# Editing a minibinder against prophage pi2 protein 40

Target, prophage pi2 protein 40: MLKKVINVGGKEVAFRSSATVPRLYRAKFKRDIFKDLAKLESSYKGSKEEGEEFAIDDLEIFENVAYIMAYHADNTIPDNIDDWLDQFEMFSIYEVLPEILALWGTNLITDIDSKKNLKKVAGR

Starting binder, a helical design of 94 residues: NKIEELKEKVKKQADKPPDKRDEAEIEAIEFELKKQMKKYLKFIKEKFKEYDKNKKKMSKKAKKAFKKEIIYALLQVFSIIRLLQQILELVDSQ

A model of the two together, with the target as the first chain:
């Protein structure tokens, strides 16, 4: 479990990652995060032609992940993700996505390393 | 392209029974995933630094190209995270 406070467009926002992020995403949005990723990947490939506008709904998964990790850290933020997003300028969330996703990736790597060490100690 | 190779390697290990999986190969995949994640996260950070410097002078076409680059890089990072989750599941099941 990892937690970090990040400055998002001049506002301090807490984010938290744990192994439960995919389950929390499913509980909140009634969707599977990795199925949403697959849909976005397909939509991106289909919209690569020049002149096509990038739909705002194609960005939803990135915003949903940021919201889930913020809600995981602080359950007093708005229950409606659009109300939460409205406090930020365009791209503010996207600028900090590297830090948010690094938090999630580092948590997974730490968990992998812990599981390998536990098996070595137990003789597995 | 590299991430697609890593997807196939993870799939090959996941399709094997737990006692037939190659622990050294799984470690190599994890190591490569870490490298790819750092690469794309750095790329995204550098692109936003360029955007912040140039945004007032950027054309509409240049801003659209920037958005596409960021989305592509974010999709790669998410694919890496999914693969790390699958590695965790493989290690946990062994």
């Amino acid at each position: 479990m990892l937690k970090k406070v990040i400055n998002v467009g001049g506002k301090e926002v807490a984010f938290r990652s744990s192994a439960t992020v995919p389950r929390l995403y499913r509980a909140k949005f009634k969707r599977d995060i990795f199925k949403d990723l697959a849909k976005l990947e397909s939509s991106y490939k289909g919209s690569k032609e020049e002149g096509e506008e990038f739909a705002i709904d194609d960005l939803e998964i990135f915003e949903n992940v940021a919201y889930i990790m913020a809600y995981h850290a602080d359950n007093t933020i708005p229950d409606n993700i659009d109300d939460w997003l409205d406090q930020f300028e365009m791209f503010s969330i996207y600028e900090v996505l590297p830090e948010i996703l690094a938090l999630w990736g580092t948590n997974l790597i730490t968990d992998i390393d812990s599981k390998k060490n536990l098996k070595k100690v137990a003789g597995r | 392209n590299k991430i697609e190779e890593l997807k196939e390697k993870v799939k090959k290990q996941a399709d094997k029974p737990p006692d037939k999986r190659d622990e050294a190969e799984i470690e190599a995949i994890e190591f490569e995933l870490k490298k790819q994640m750092k690469k794309y996260l750095k790329f995204i950070k550098e692109k936003f630094k360029e955007y912040d410097k140039n945004k007032k002078k950027m054309s509409k076409k240049a801003k659209k190209a920037f958005k596409k680059e960021i989305i592509y890089a974010l999709l790669q990072v998410f694919s890496i995270i999914r693969l790390l989750q699958q590695i965790l599941e493989l290690v946990d099941s062994q």

The site was mostly helical. Target residues L37, L40, Y44, F54, L59, F62, L101 and W104 formed a hydrophobic patch bordered by E41, and the site continued past I112 to K115, K116 and K119. Binder helix 3 ran along this surface, while helix 2 met target residues including F91, P98 and A102.

Each variant's structure and change in binding were computed predictions, not measurements. Every variant was made from, and compared with, the best design so far, called the template.

## K67F and L75Y

Predicted binding after K67F and L75Y remained comparable, so the starting design stayed the template. Binder F67 reached target F54 and F91, where lysine had made no lasting contact. Binder Y75 exchanged target Y44 for L37 and hydrogen-bonded to E41. Gains and losses may have offset each other.

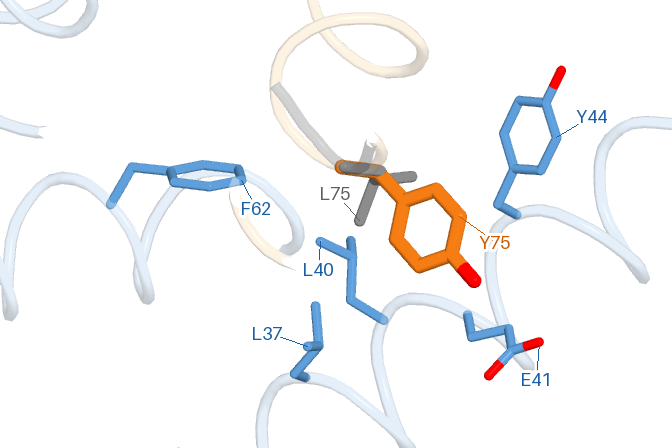
L75Y, with the old side chain in gray, the new one in orange, and target L37, L40, E41, Y44 and F62 in blue. Only one of the repeated predictions is pictured each time, with dashes for its possible hydrogen bonds; the text goes by what most predictions agree on, which may be fewer bonds.

## L75F and L88Q

Following L75F and L88Q, the target was predicted to be bound worse than by the template, and both edits were dropped. Binder F75 gained target L37 but lost L40 and Y44. Binder Q88 stayed against target I112 and replaced packing on D111 with a hydrogen bond. Poorer hydrophobic packing at either position could explain the decline.

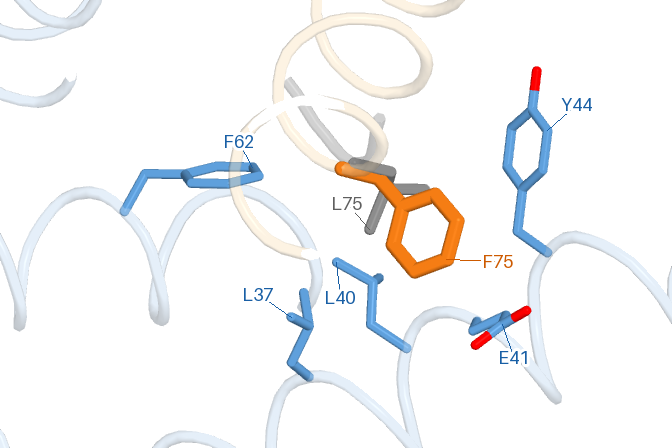
L75F with target L37, L40, E41, Y44 and F62.

## R82E

According to the prediction, the R82E variant bound much like the template, and it was not kept. Both side chains lay against target F34. Reversing the charge probably mattered little because either residue could offer the ring its methylene groups.

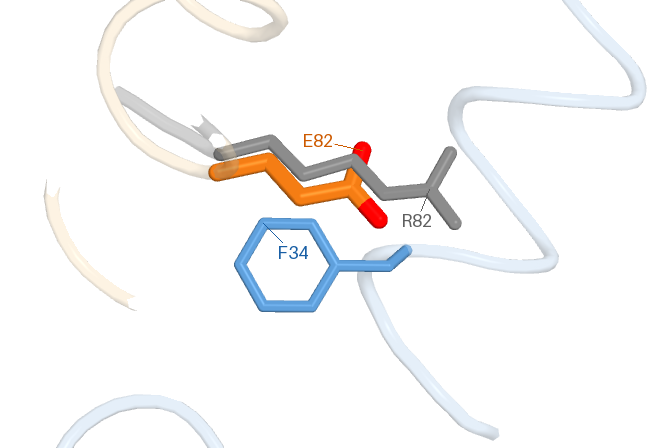
R82E beside target F34.

## L74I and F78Y

Introducing L74I and F78Y greatly decreased predicted affinity, and the pair was discarded. Binder I74 kept target F62 but lost L97. Binder F78 had nestled among target L37, F62, V65, L101 and W104, whereas Y78 retained only L37. Binder L75 also lost target E41. A hydroxyl is costly to bury in so hydrophobic a pocket, which may explain the result, although the altered branching at position 74 could also have contributed.

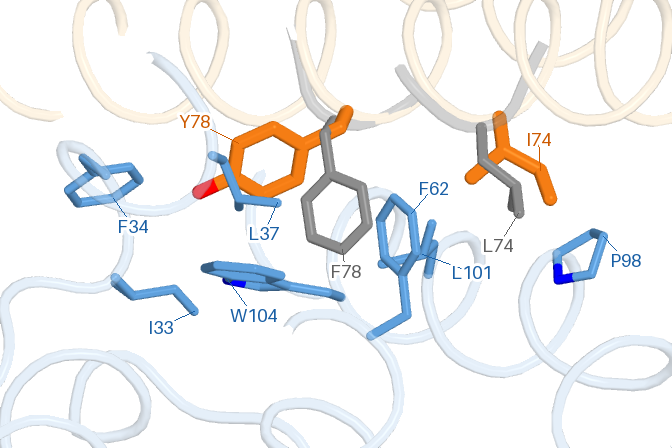
F78Y and L74I with target I33, F34, L37, F62, P98, L101 and W104.

## I71M and S93Y

Computed affinity following I71M and S93Y stayed near that of the template, which was retained. Binder M71 kept target F54 and L59 and added Y44, D58 and F62, while binder K68 gained a hydrogen bond to the backbone of target E49. Binder S93 had only grazed target K119, and Y93 found no stable partner. The added contacts brought no evident benefit.

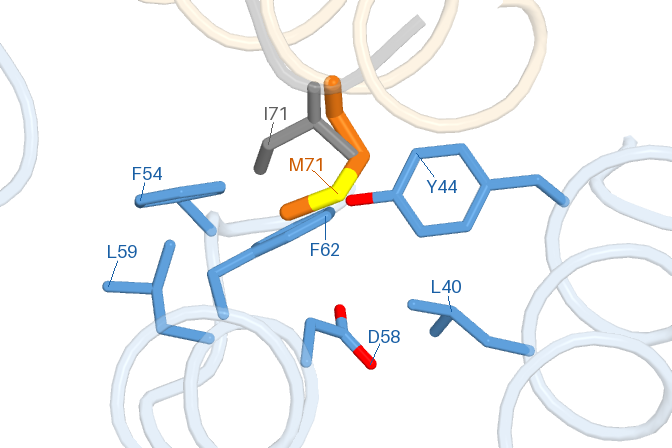
I71M with target L40, Y44, F54, D58, L59 and F62.

## L41E and V91N

Modelled binding deteriorated after L41E and V91N, so neither was kept. Binder E41 still lay on target P98 and A102, but put a charge against nonpolar residues. Binder V91 had packed against target K115 and K116 and made a backbone hydrogen bond with K119, while N91 merely brushed I112 and K119. Elsewhere, binder M37 lost target G105 and binder L88 gained target K115. Either swap of a hydrophobic side chain for a polar one could have been responsible.

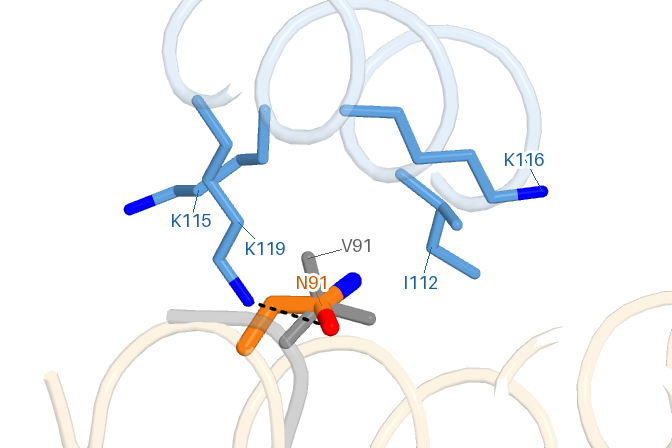
V91N with target I112, K115, K116 and K119.

## E4Y and S93N

With E4Y and S93N, the target was expected to be bound about as well as by the template, which stayed in place. Replacing binder E4 removed a negative charge near target E41, but neither new residue held a contact with the target. Any repulsion from position 4 was probably minor.

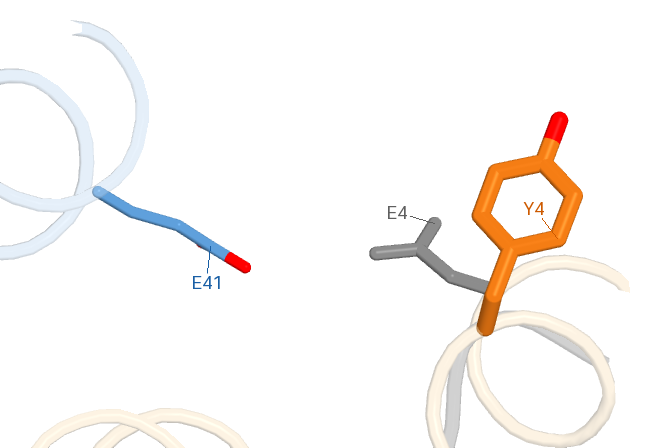
E4Y with target E41.

## I71V

The I71V variant was predicted to bind about as well as the template and was set aside. Binder I71 had rested on target F54 and L59, whereas the shorter valine scarcely reached L59. Together with the methionine variant, this suggested a position tolerant of different hydrophobic sizes.

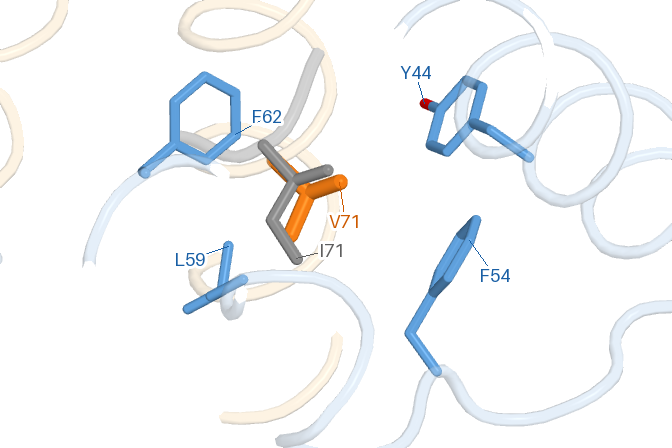
I71V with target Y44, F54, L59 and F62.

## K67I

Introducing K67I left predicted affinity essentially unchanged, and the edit was not adopted. Unlike the lysine, binder I67 packed against target F91, and binder I71 picked up target L40. As in the variant carrying K67F, reaching target F91 from here gave no clear advantage.

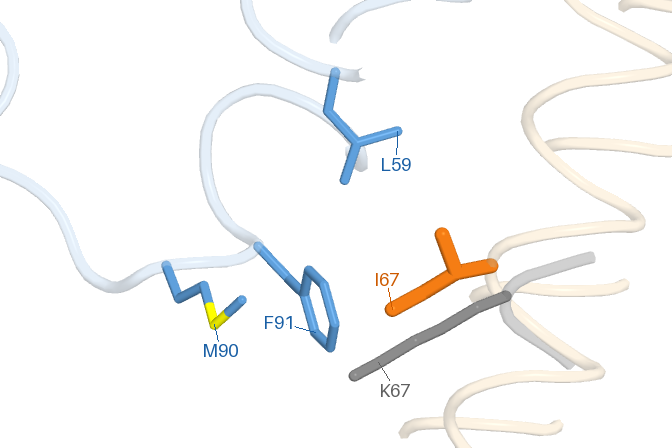
K67I with target L59, M90 and F91.

## D92A

Modelled affinity following D92A was maintained, and the template did not change. Alanine preserved the packing against target K115 but gave up the aspartate's salt bridge to it. That ion pair apparently contributed little, as is common where water competes for the charges.

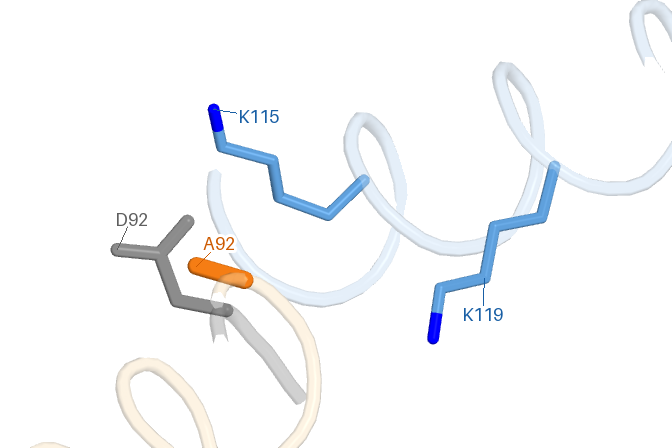
D92A with target K115 and K119.

## V91L

Predicted binding after V91L remained comparable, so valine stayed. Binder L91 kept target K115, exchanged K116 for I112 and lost the backbone hydrogen bond with K119. Binder D92 also stopped packing against target K115. This end of the helix seemed able to accommodate some rearrangement.

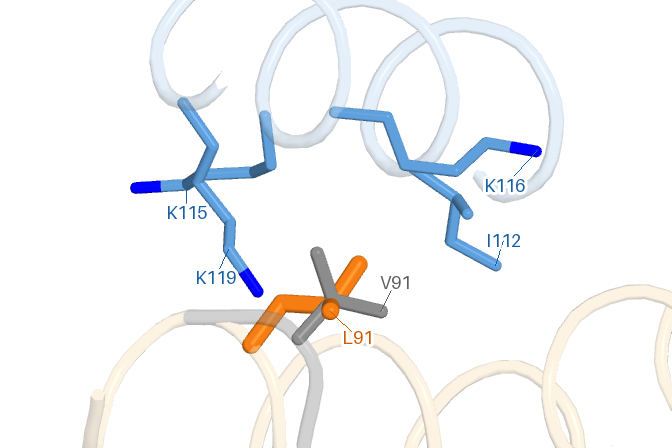
V91L with target I112, K115, K116 and K119.

## L75I

Following L75I, the target was predicted to be bound better, and this variant became the template. Isoleucine touched the same target residues as leucine, L40, E41 and Y44, so the differences lay around it. Binder K68 gained a backbone hydrogen bond with target Y44, binder S79 hydrogen-bonded to target E41, and binder F78 exchanged target L101 for I61. Binder E4 also no longer sat near target E41. Branching closer to the backbone may have let helix 3 seat more favorably.

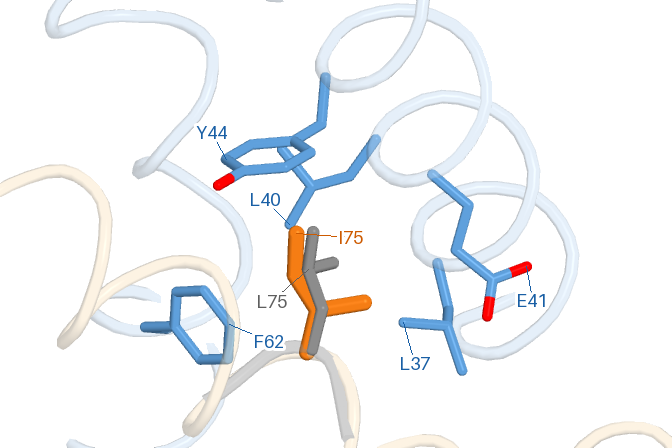
L75I with target L37, L40, E41, Y44 and F62.

## K64R and K68Y

According to the prediction, the variant with K64R and K68Y bound better than the template, and both edits were carried forward. Binder K64 had packed against target E53, whereas R64 only skimmed S47, G51, E52 and E53. In place of the lysine's backbone hydrogen bond, binder Y68 lay against target Y44, S47, K48 and F54 and hydrogen-bonded to S47 and the E52 backbone. Binder F78 also gained target F34, while binder R82 lost target L37. Tyrosine's ring and hydroxyl plausibly suited this partly aromatic, partly polar rim, but neither edit was tested alone.

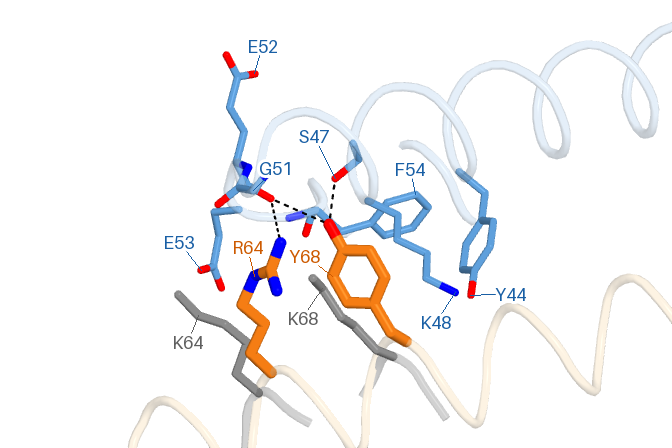
K68Y and K64R with target Y44, S47, K48, G51, E52, E53 and F54.

## R82E revisited

Introducing R82E into the updated template left computed affinity about the same, and arginine was retained. Binder E82 still touched target F34, although binder F78 no longer did. The sign of the charge again seemed unimportant here.

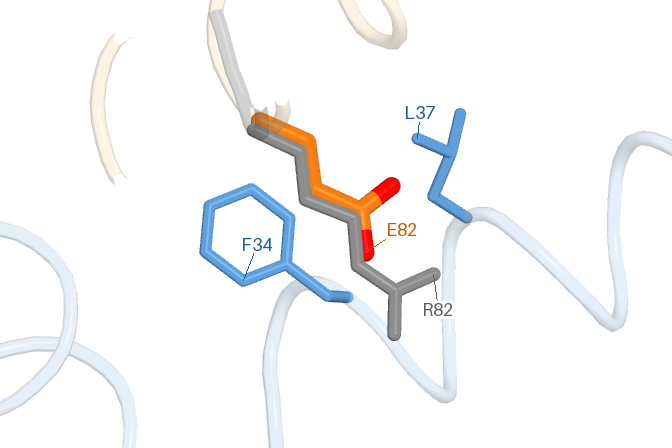
R82E with target F34 and L37.

## F78L and S79K

Predicted affinity following F78L and S79K increased relative to the template, and this variant replaced it. The smaller binder L78 kept target L37, I61 and F62 and gained L101, while giving up I33, F34, V65 and W104. Binder K79 packed against target E41 and formed a salt bridge where serine had made a hydrogen bond. The pocket evidently did not require an aromatic ring, though the gain could have come from leucine's fit, the new charge pair or both.

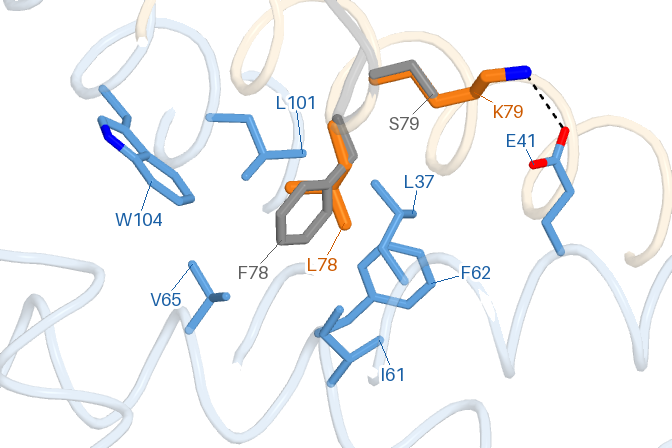
F78L and S79K with target L37, E41, I61, F62, V65, L101 and W104.

## I75V

Modelled binding deteriorated after I75V, so isoleucine stayed. Binder V75 kept target L40 and E41 and gained L37 but lost Y44, and binder Y68 lost its hydrogen bond to target S47. Valine shares isoleucine's branching but is one carbon shorter, suggesting that reach mattered as well as shape. Losing target Y44 may not be the whole explanation, since the earlier variant carrying L75Y had tolerated it.

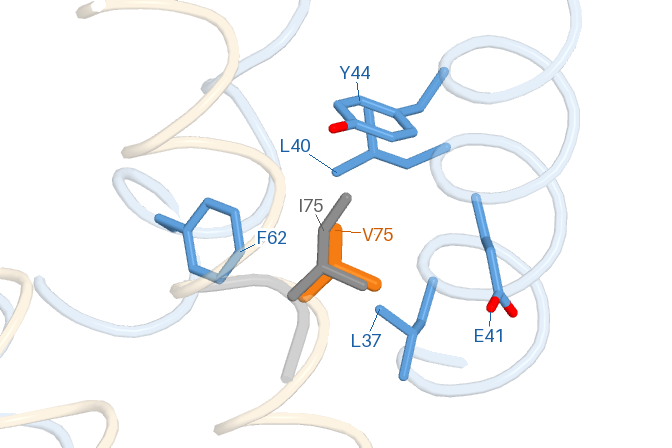
I75V with target L37, L40, E41, Y44 and F62.

## L41F and L90I

Following L41F and L90I, the target was expected to be bound worse than by the template, and the pair was dropped. Binder F41 added target L101 to P98 and A102, but binder K45 lost target P98. Binder position 90 had no persistent target contact before or after. The bulkier ring may have disturbed the seating of helix 2, though an indirect effect of L90I could not be excluded.

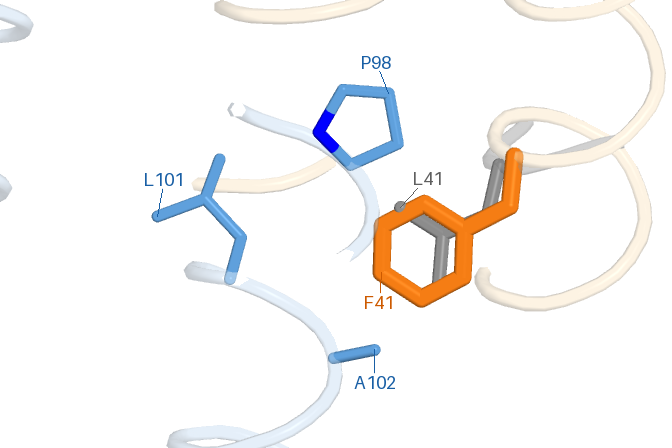
L41F with target P98, L101 and A102.

## The final design

The best design carried K64R, K68Y, L75I, F78L and S79K. It was predicted to bind far better than the starting design, with a confidently modelled interface.

Final sequence: NKIEELKEKVKKQADKPPDKRDEAEIEAIEFELKKQMKKYLKFIKEKFKEYDKNKKKMSKKAKRAFKYEIIYALIQVLKIIRLLQQILELVDSQ

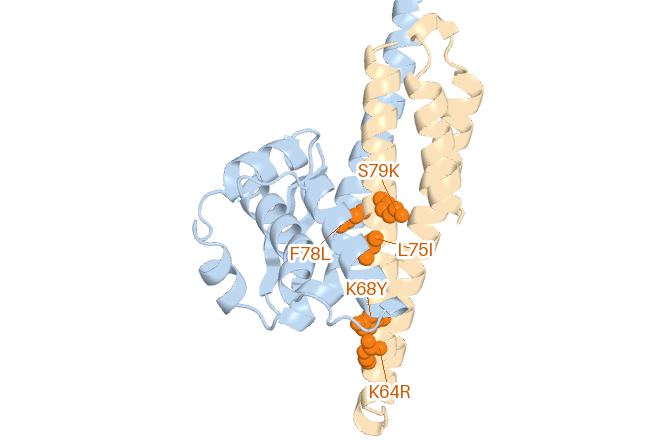
The whole final complex, with the target in pale blue, the binder in pale orange and side chains that differ from the start as orange spheres.

## What this target wants from a binder

The predictions favored a hydrophobic face on binder helix 3, with I71, L74, I75, V77, L78 and I81 covering the target patch around L40, Y44, F62 and L101. Binder L84, I87, L88 and V91 extended this face toward target I112 and K115, while L41, I44 and F48 on helix 2 covered the region around target Y94 and P98.

The clearest single preference was isoleucine at binder position 75, over both leucine and valine. The other favored changes came in pairs: tyrosine at 68, against target Y44 and S47, with arginine at 64; and leucine at 78 with lysine at 79, opposite target E41. Binder positions 4, 67, 71, 82, 92 and 93 tolerated the substitutions tried without a predicted gain, as did leucine at 91.

The predictions argued most strongly against tyrosine at binder position 78 combined with isoleucine at 74. They also disfavored I75V, L75F with L88Q, L41E with V91N, and L41F with L90I. A cautious reading is to keep medium-sized aliphatic side chains at binder positions 41, 74, 75, 78, 88 and 91, and to place new polar groups at the rim, where the target offers them partners.